Interviewer: The target is an RcnB family protein from Pseudomonadota, possibly just one domain of it.

Target sequence: MEPPRGIEQRPREFDRGYFAHNFQAHRGYRIGPWRAPPGYAYRRWHYGEFLPRAYWGPEFVLADFWLFGLDIPPVGYEWVRYGPDALLIDLRSGEVVQSVYDNFL

Starting minibinder: MSKKTYDRLYALMARLSIKSEKRNGISADDIPALRENFLKYFDYFVKHYSAEYLEEYFTAQLAR

The two are predicted to dock like this:
């Protein structure tokens, strides 16, 4: 069961209890093609797992998170596009701290 | 916040969102959802951030 969530409840700093969820997107957004890194094989990443560095380079960053209804990233975190998914990444380590599956068509 | 300042911030964020929509190749079918997201986030931003911060933030993002 997805926890209820409103943008009004967002903490300003990272809070693992708030962010550590794996969500199914309510809808997919059709955007331009995603270029996978070499050796890509799709899998779903869960919070607490570490994304290999090839997948969180600047070319994958979703700076425009509000367009897609994604949480405002806390300082030190960024959304990245991973195939159909959006993953919130700790930029220090590559830790996935939130996933939104099937956010893109 | 004054109506004039509110309208200026709205216009800045709208310009940024349109620029981002073009950059991402957003489908026309998705535009209504993007507009709903815009309104929700703008309401949050103006409630929780100063006008000075928002103007600086949106302007910096537009320069990217």
């Amino acid at each position: 069961m997805e926890p209820p969530r409103g943008i009004e409840q967002r903490p300003r700093e990272f809070d693992r209890g708030y962010f550590a969820h794996n969500f199914q997107a309510h809808r997919g957004y059709r955007i331009g093609p995603w270029r996978a890194p070499p050796g890509y094989a799709y899998r779903r990443w869960h919070y607490g797992e570490f994304l290999p560095r090839a997948y969180w380079g600047p070319e994958f960053v979703l700076a425009d998170f509000w367009l897609f209804g994604l949480d405002i990233p806390p300082v030190g975190y960024e959304w990245v596009r991973y195939g159909p998914d959006a993953l919130l990444i700790d930029l220090r380590s590559g830790e996935v701290v939130q996933s939104v599956y099937d956010n893109f068509l | 916040m004054s109506k004039k300042t509110y309208d200026r911030l709205y216009a800045l964020m709208a310009r940024l969102s349109i620029k981002s929509e073009k950059r991402n190749g957003i489908s026309a079918d998705d535009i209504p959802a993007l507009r709903e997201n815009f309104l929700k986030y703008f309401d949050y931003f103006v409630k929780h951030y100063s006008a000075e911060y928002l103007e600086e933030y949106f302007t910096a993002q537009l320069a990217r």

Where does the binder sit?

Designer: Its first two helices lie against a short, largely hydrophobic target helix carrying Phe65, Trp66, Leu67 and Phe68. The surrounding target loops offer Ile7, Tyr29 and Ile72, along with the charged Arg27, Arg30 and Asp64. All structures and outcomes here are computed, and none has been confirmed by experiment.

Interviewer: The first step puts threonine in place of the binder's Ser27, which rests against target Arg30, and methionine in place of Arg64, which grazes target Ala63. Does that damage the interface?

Designer: Yes, binding likely suffers, so the starting design stays. No reliable bound arrangement emerges, which leaves no contacts to explain the loss or pin it on either substitution.

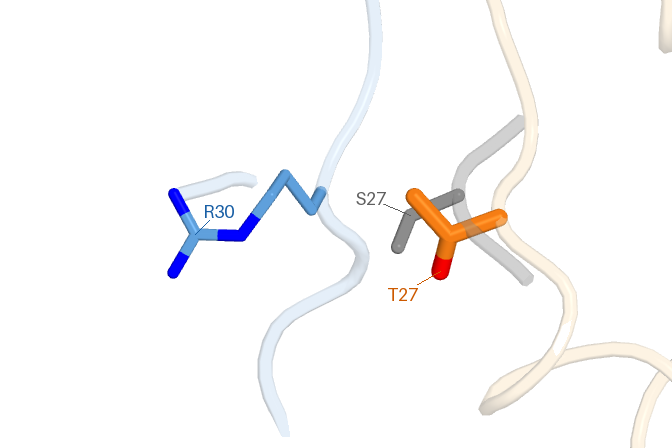
Threonine in place of binder Ser27 near target Arg30, with the old side chain gray, the new one orange and target residues blue. Here and below, any dashes link polar atoms that lie close in one sampled model; the text goes by what most predictions agree on, which may be fewer bonds.

Interviewer: Binder Asp30 forms a salt bridge with target Arg27, leans on Tyr29 and hydrogen-bonds to the Arg30 backbone. Would glutamate in place of Asp30 beat the starting design?

Designer: Probably not; they'd be even, so it isn't kept. Glutamate retains those interactions and also lies against target Arg30. Preserving the negative charge beside these arginines seems to matter more than length.

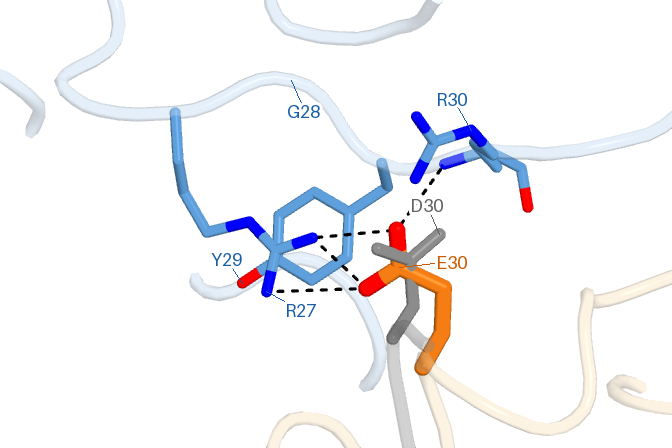
Glutamate in place of binder Asp30, with target Arg27, Tyr29 and Arg30.

Interviewer: Binder Asn37 hydrogen-bonds to target Tyr29 and the Leu67 backbone. Binder Tyr41 sits among target Ile7, Phe65, Trp66 and Ile72, bonding to the backbone of Gly69 and Leu70. Would serine in place of Asn37 and tryptophan in place of Tyr41 hurt?

Designer: Yes, they're predicted to hurt, and the binder's placement becomes uncertain. Serine has less reach, and tryptophan is bulkier and lacks tyrosine's hydroxyl, so either might spoil the fit.

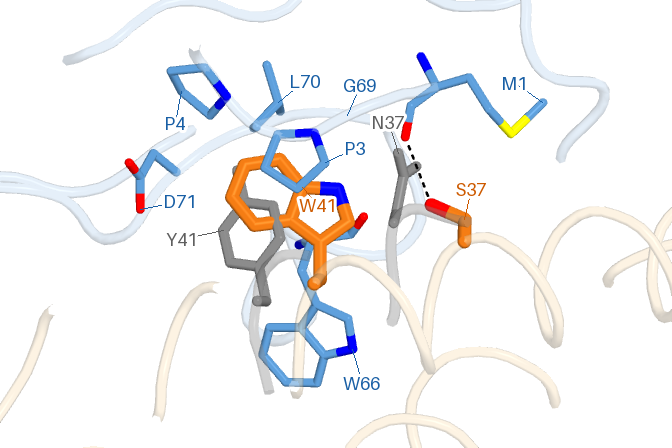
Tryptophan in place of binder Tyr41 and serine in place of Asn37, near target Trp66, Gly69 and Leu70.

Interviewer: Leu16, in the binder's first helix, touches target Trp66. Does isoleucine in place of Leu16 help or hurt?

Designer: It helps predicted binding greatly, making this the best design so far. Isoleucine touches both Trp66 and Asp64 on the target. Binder Ser17, Leu34 and Phe45 gain contacts with target Leu67, Phe68 and Trp66 respectively, although binder Arg23 loses its salt bridge to Asp64. The different branching may seat the binder more snugly around the target's hydrophobic helix.

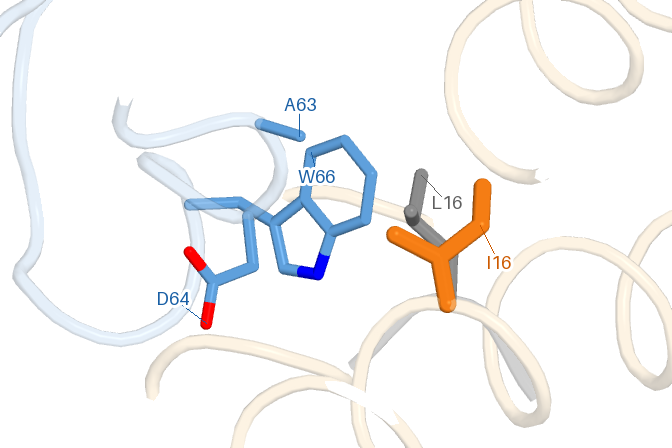
Isoleucine in place of binder Leu16 near target Asp64 and Trp66, with the old binder laid onto the new pose.

Interviewer: Binder Ala33 now just brushes target Arg27 and Tyr29, while Tyr57, in the third helix, rests on target Phe65. Do phenylalanine in place of Ala33 and glycine in place of Tyr57 damage the interface?

Designer: Yes, binding likely suffers badly. Neither new residue keeps a steady hold on the target, and binder Ile16 and Ser17 lose their recently gained contacts. Glycine removes an aromatic ring and may loosen the helix, though phenylalanine could share the blame.

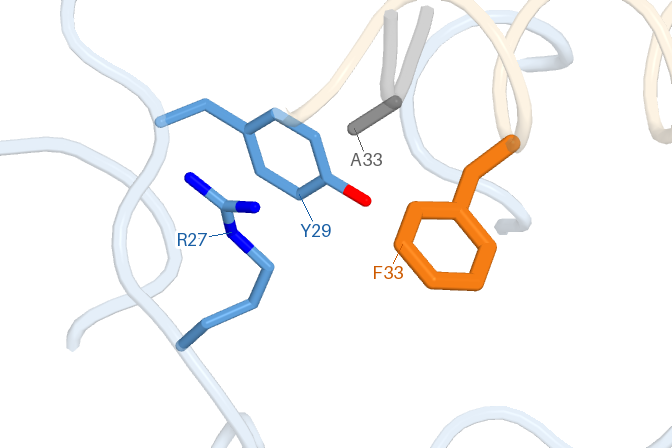
Phenylalanine in place of binder Ala33, with target Arg27 and Tyr29.

Interviewer: Take serine in place of Glu36, which grazes target Met1, and serine in place of Asn37, which bonds to target Tyr29 and Leu67. Would that beat the best design so far?

Designer: Probably not; it would fall far short. Binder Ser36 has no lasting partner, and Ser37 bonds to the target's Trp66 backbone instead. Asparagine's amide probably links Tyr29 and Leu67 in a way serine cannot, although neither step with Ser37 isolates it.

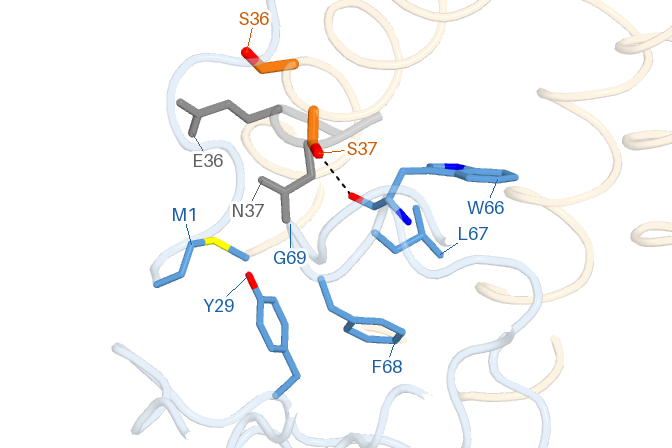
Serine in place of binder Glu36 and of Asn37, near target Met1, Tyr29, Trp66 and Leu67.

Interviewer: Binder Phe38 only skims target Trp66 and Leu67. Would histidine in place of Phe38 hurt?

Designer: Yes, it's predicted to hurt a great deal. Histidine still skims Trp66, but binder Phe45 loses its contact there. Such small changes hardly explain the drop; perhaps, in this sequence, the more polar ring disturbs the binder's own packing.

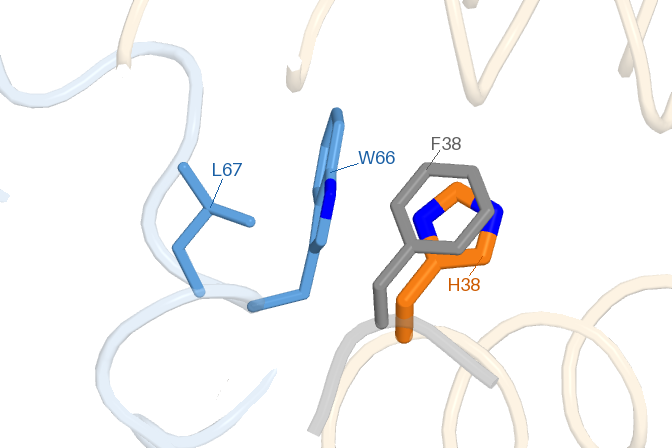
Histidine in place of binder Phe38, with target Trp66 and Leu67.

Interviewer: Binder Ser20 hydrogen-bonds to target Asp64. Does asparagine in place of Ser20 help or hurt?

Designer: Neither, by the prediction, so serine stays. Asparagine lies against Asp64 without the hydrogen bond, suggesting that this bond contributes little.

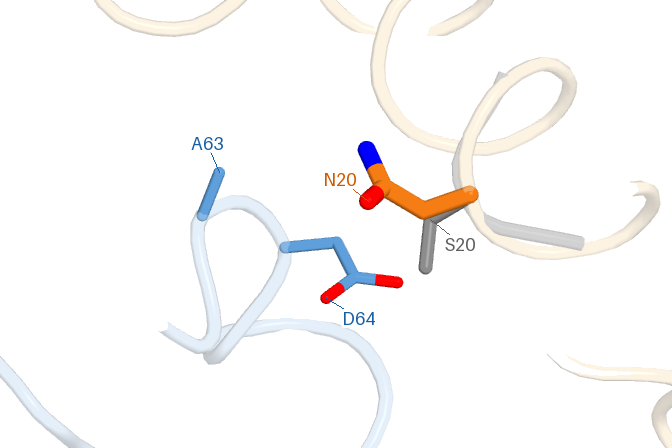
Asparagine in place of binder Ser20, with target Ala63 and Asp64.

Interviewer: Next come glutamine in place of Ala33, which brushes target Arg27 and Tyr29; histidine in place of Lys40, which touches target Met1; and methionine in place of Gln61, which bonds to the target's Ala63 backbone. Do they damage the interface?

Designer: Yes, binding likely suffers heavily. Yet each finds partners on the target: glutamine against Arg27 and Tyr29, histidine against Ile7 with a bond to Glu8, methionine against Ala63 and Trp66. The backbone bond to Ala63 disappears, and binder Arg64 leaves target Ala63 and Glu78. Those losses may outweigh the gains, but no single substitution can be blamed.

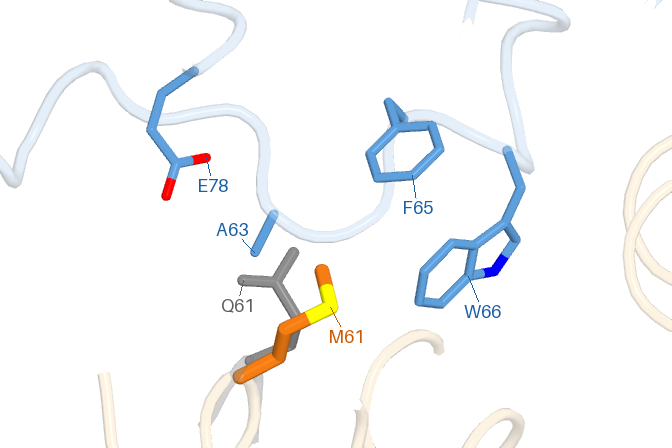
Methionine in place of binder Gln61, with target Ala63, Phe65, Trp66 and Glu78.

Interviewer: Binder Tyr44 touches target Ile7, Arg10 and Ile72 and bonds to the Ile7 backbone. Would phenylalanine in place of Tyr44 come out ahead?

Designer: Probably not; they'd be level, and tyrosine stays. Phenylalanine gives up the bond and Arg10 but still covers both isoleucines, so the ring appears to do the work.

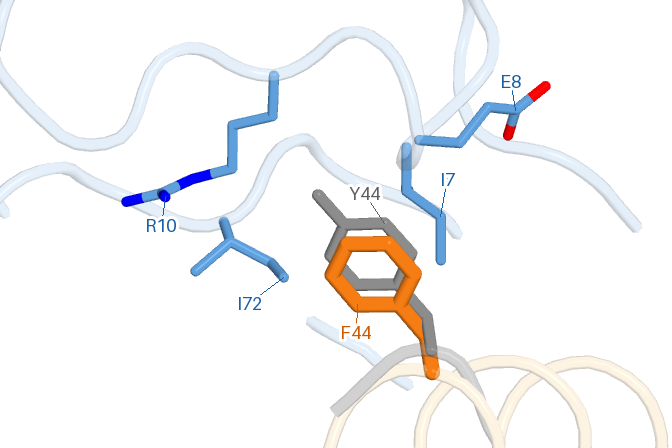
Phenylalanine in place of binder Tyr44, with target Ile7, Arg10 and Ile72.

Interviewer: Consider glutamate in place of Asp30, the partner of target Arg27; tyrosine in place of Leu34, nestled among target Tyr29, Leu67 and Phe68; and methionine in place of Tyr57, on target Phe65. Would they hurt?

Designer: Yes, a large loss is predicted. Glutamate and tyrosine keep the old partners, but methionine lets go of Phe65, and binder Gln61 and Arg64 lose target Ala63. Glutamate was harmless alone, so suspicion falls on crowding at position 34 or a loosened third helix.

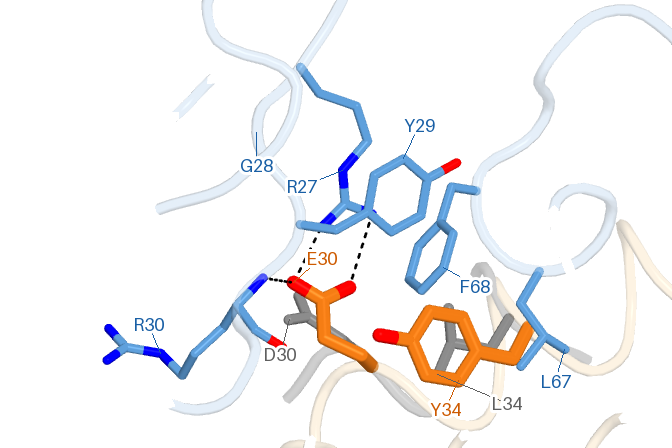
Glutamate in place of binder Asp30 and tyrosine in place of Leu34, with target Arg27, Tyr29, Arg30, Leu67 and Phe68.

Interviewer: Now asparagine in place of Met13, which touches target Trp66; serine in place of Tyr41, which bonds to target Gly69 and Leu70; and glutamine in place of Tyr49, which grazes target Arg10 and Ile72. Help or hurt?

Designer: They hurt predicted binding severely, leaving no dependable model of the complex. Together they strip away much hydrophobic surface. Tyr41 is a plausible key, given its close fit, but it isn't changed alone.

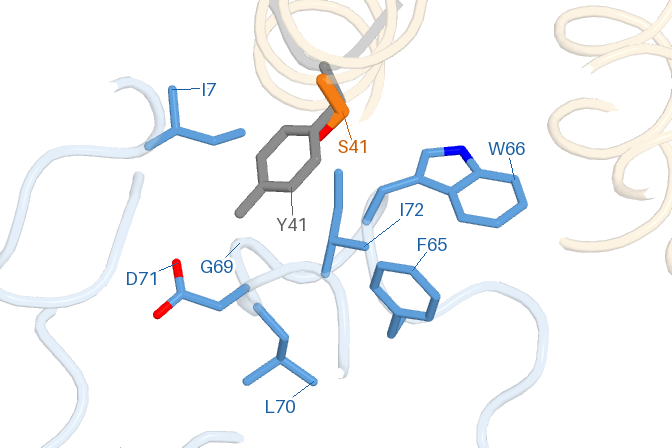
Serine in place of binder Tyr41, with target Trp66, Gly69, Leu70 and Ile72.

Interviewer: Binder Ser20 bonds to target Asp64, and binder Arg23 now has no regular partner. Do glycine in place of Ser20 and lysine in place of Arg23 damage the interface?

Designer: No, they likely benefit binding, and both join Ile16 in the best design so far. Glycine only brushes target Asp64, and lysine only brushes Glu59. These faint contacts don't explain the gain, though the bond from Ser20 again looks dispensable.

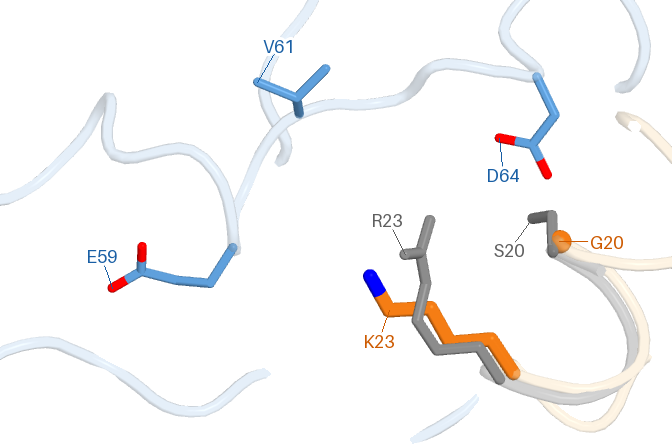
Glycine in place of binder Ser20 and lysine in place of Arg23, with target Glu59 and Asp64.

Interviewer: Phe58, in the binder's third helix, rests against target Trp66. Would leucine in place of Phe58 beat the best design so far?

Designer: Probably not; they'd tie, so it isn't adopted. Leucine touches Trp66 too, suggesting that this spot can use hydrophobic bulk without an aromatic ring.

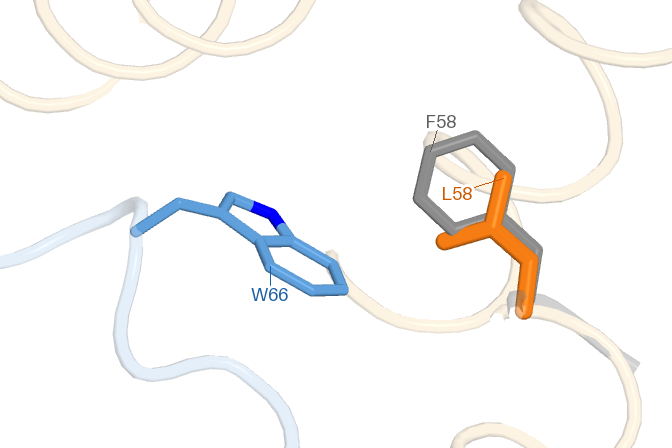
Leucine in place of binder Phe58, with target Trp66.

Interviewer: Binder Leu34 meets target Tyr29, Leu67 and Phe68, and binder Phe38 now leans on Leu67. Would proline in place of Leu34 and histidine in place of Phe38 hurt?

Designer: Yes, they're predicted to hurt sharply. Proline only grazes target Leu67, histidine only grazes Trp66, and binder Asp30 comes away from target Tyr29. Proline probably strains the second helix while vacating a hydrophobic patch, but histidine may contribute.

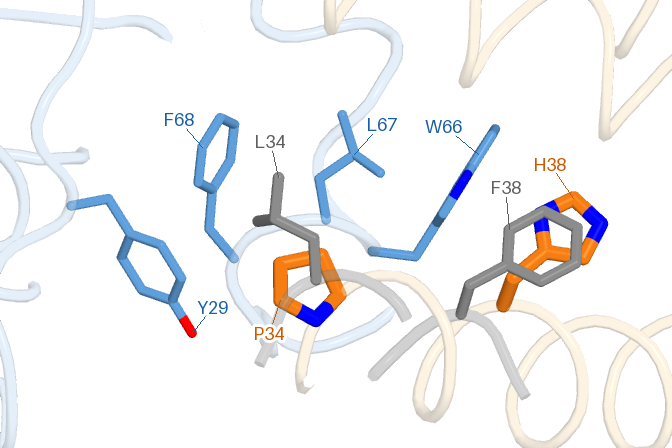
Proline in place of binder Leu34 and histidine in place of Phe38, with target Tyr29, Trp66, Leu67 and Phe68.

Interviewer: With Gly20 and Lys23 present, binder Tyr44 still bonds to target Ile7 and touches Arg10 and Ile72. Does phenylalanine in place of Tyr44 help or hurt here?

Designer: Neither, again, in the prediction, and tyrosine remains. The ring lies against target Ile7, Glu8 and Ile72, so the hydroxyl still seems optional.

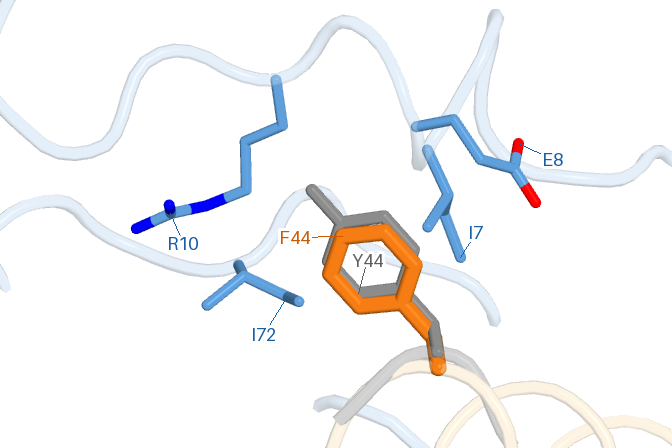
Phenylalanine in place of binder Tyr44, with target Ile7, Glu8 and Ile72.

Interviewer: Take valine in place of Ile26, a loop residue brushing target Arg30 and Ile31; glutamate in place of Asp30, paired with target Arg27; and histidine in place of Phe38, against target Leu67. Do they damage the interface?

Designer: No, they likely benefit binding, and all are kept. Valine settles against target Ile31, glutamate keeps the salt bridge and adds contact with Arg30, and histidine skims Trp66 and Leu67. Binder Ser27 gains a bond to the target's Arg30 backbone, while binder Asn24 bonds to target Asp64 and touches Phe68. A better-seated loop may explain the gain, but the credit can't be divided. Histidine was costly alone, so its effect probably depends on the surrounding sequence.

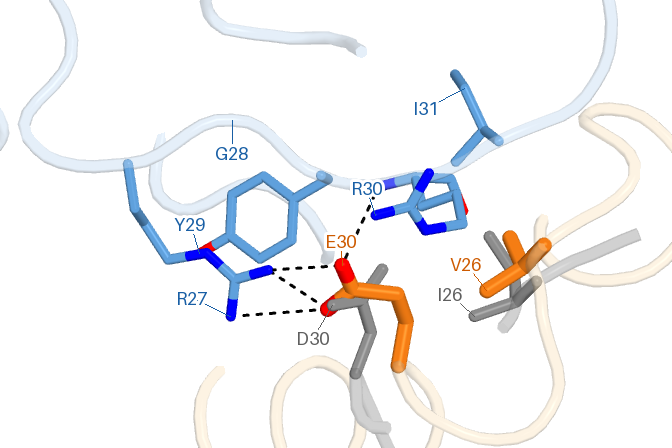
Glutamate in place of binder Asp30 and valine in place of Ile26, with target Arg27, Tyr29, Arg30 and Ile31.

Interviewer: Which design is best overall?

Designer: That last one, carrying Ile16, Gly20, Lys23, Val26, Glu30 and His38. It is predicted to bind far better than the starting design, with a confidently modelled interface.

Final sequence: MSKKTYDRLYALMARISIKGEKKNGVSADEIPALRENHLKYFDYFVKHYSAEYLEEYFTAQLAR

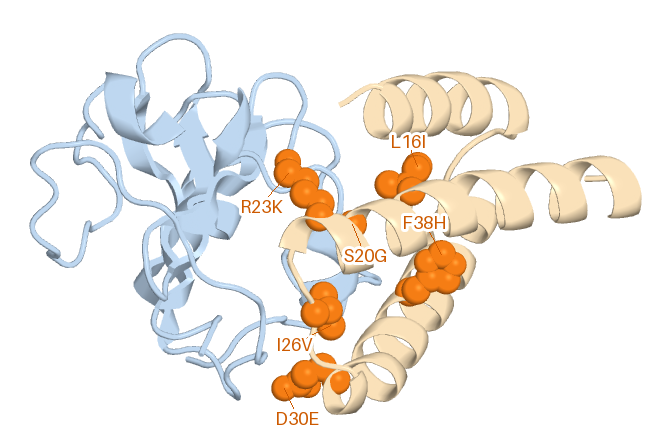
The whole final complex, with the target pale blue, the binder pale orange and side chains that differ from the start as orange spheres.

Interviewer: So what does this target want from a binder?

Designer: The predictions favor hydrophobic cover for target Trp66, supplied by binder Met13, Phe45 and Ile16, with isoleucine over leucine the clearest single gain. Along the second helix, they favor an acidic residue at 30 facing target Arg27, leucine at 34 against Tyr29, Leu67 and Phe68, and asparagine at 37 linking Tyr29 to the Leu67 backbone. Tyrosine at 41 suits the backbone of target Gly69 and Leu70, and either aromatic ring tried at 44 suits Ile7 and Ile72. The binder loop around Val26 fits along target Arg30 to Gly32, while binder position 20 needs no hydrogen bond.

They argue against replacing binder Leu34, Asn37, Tyr41 or Tyr57, or enlarging Ala33, although that evidence comes from combined substitutions. Histidine at 38 is a risk outside the combination that accommodates it. And added contacts are no guarantee of better predicted binding when established ones are lost in exchange.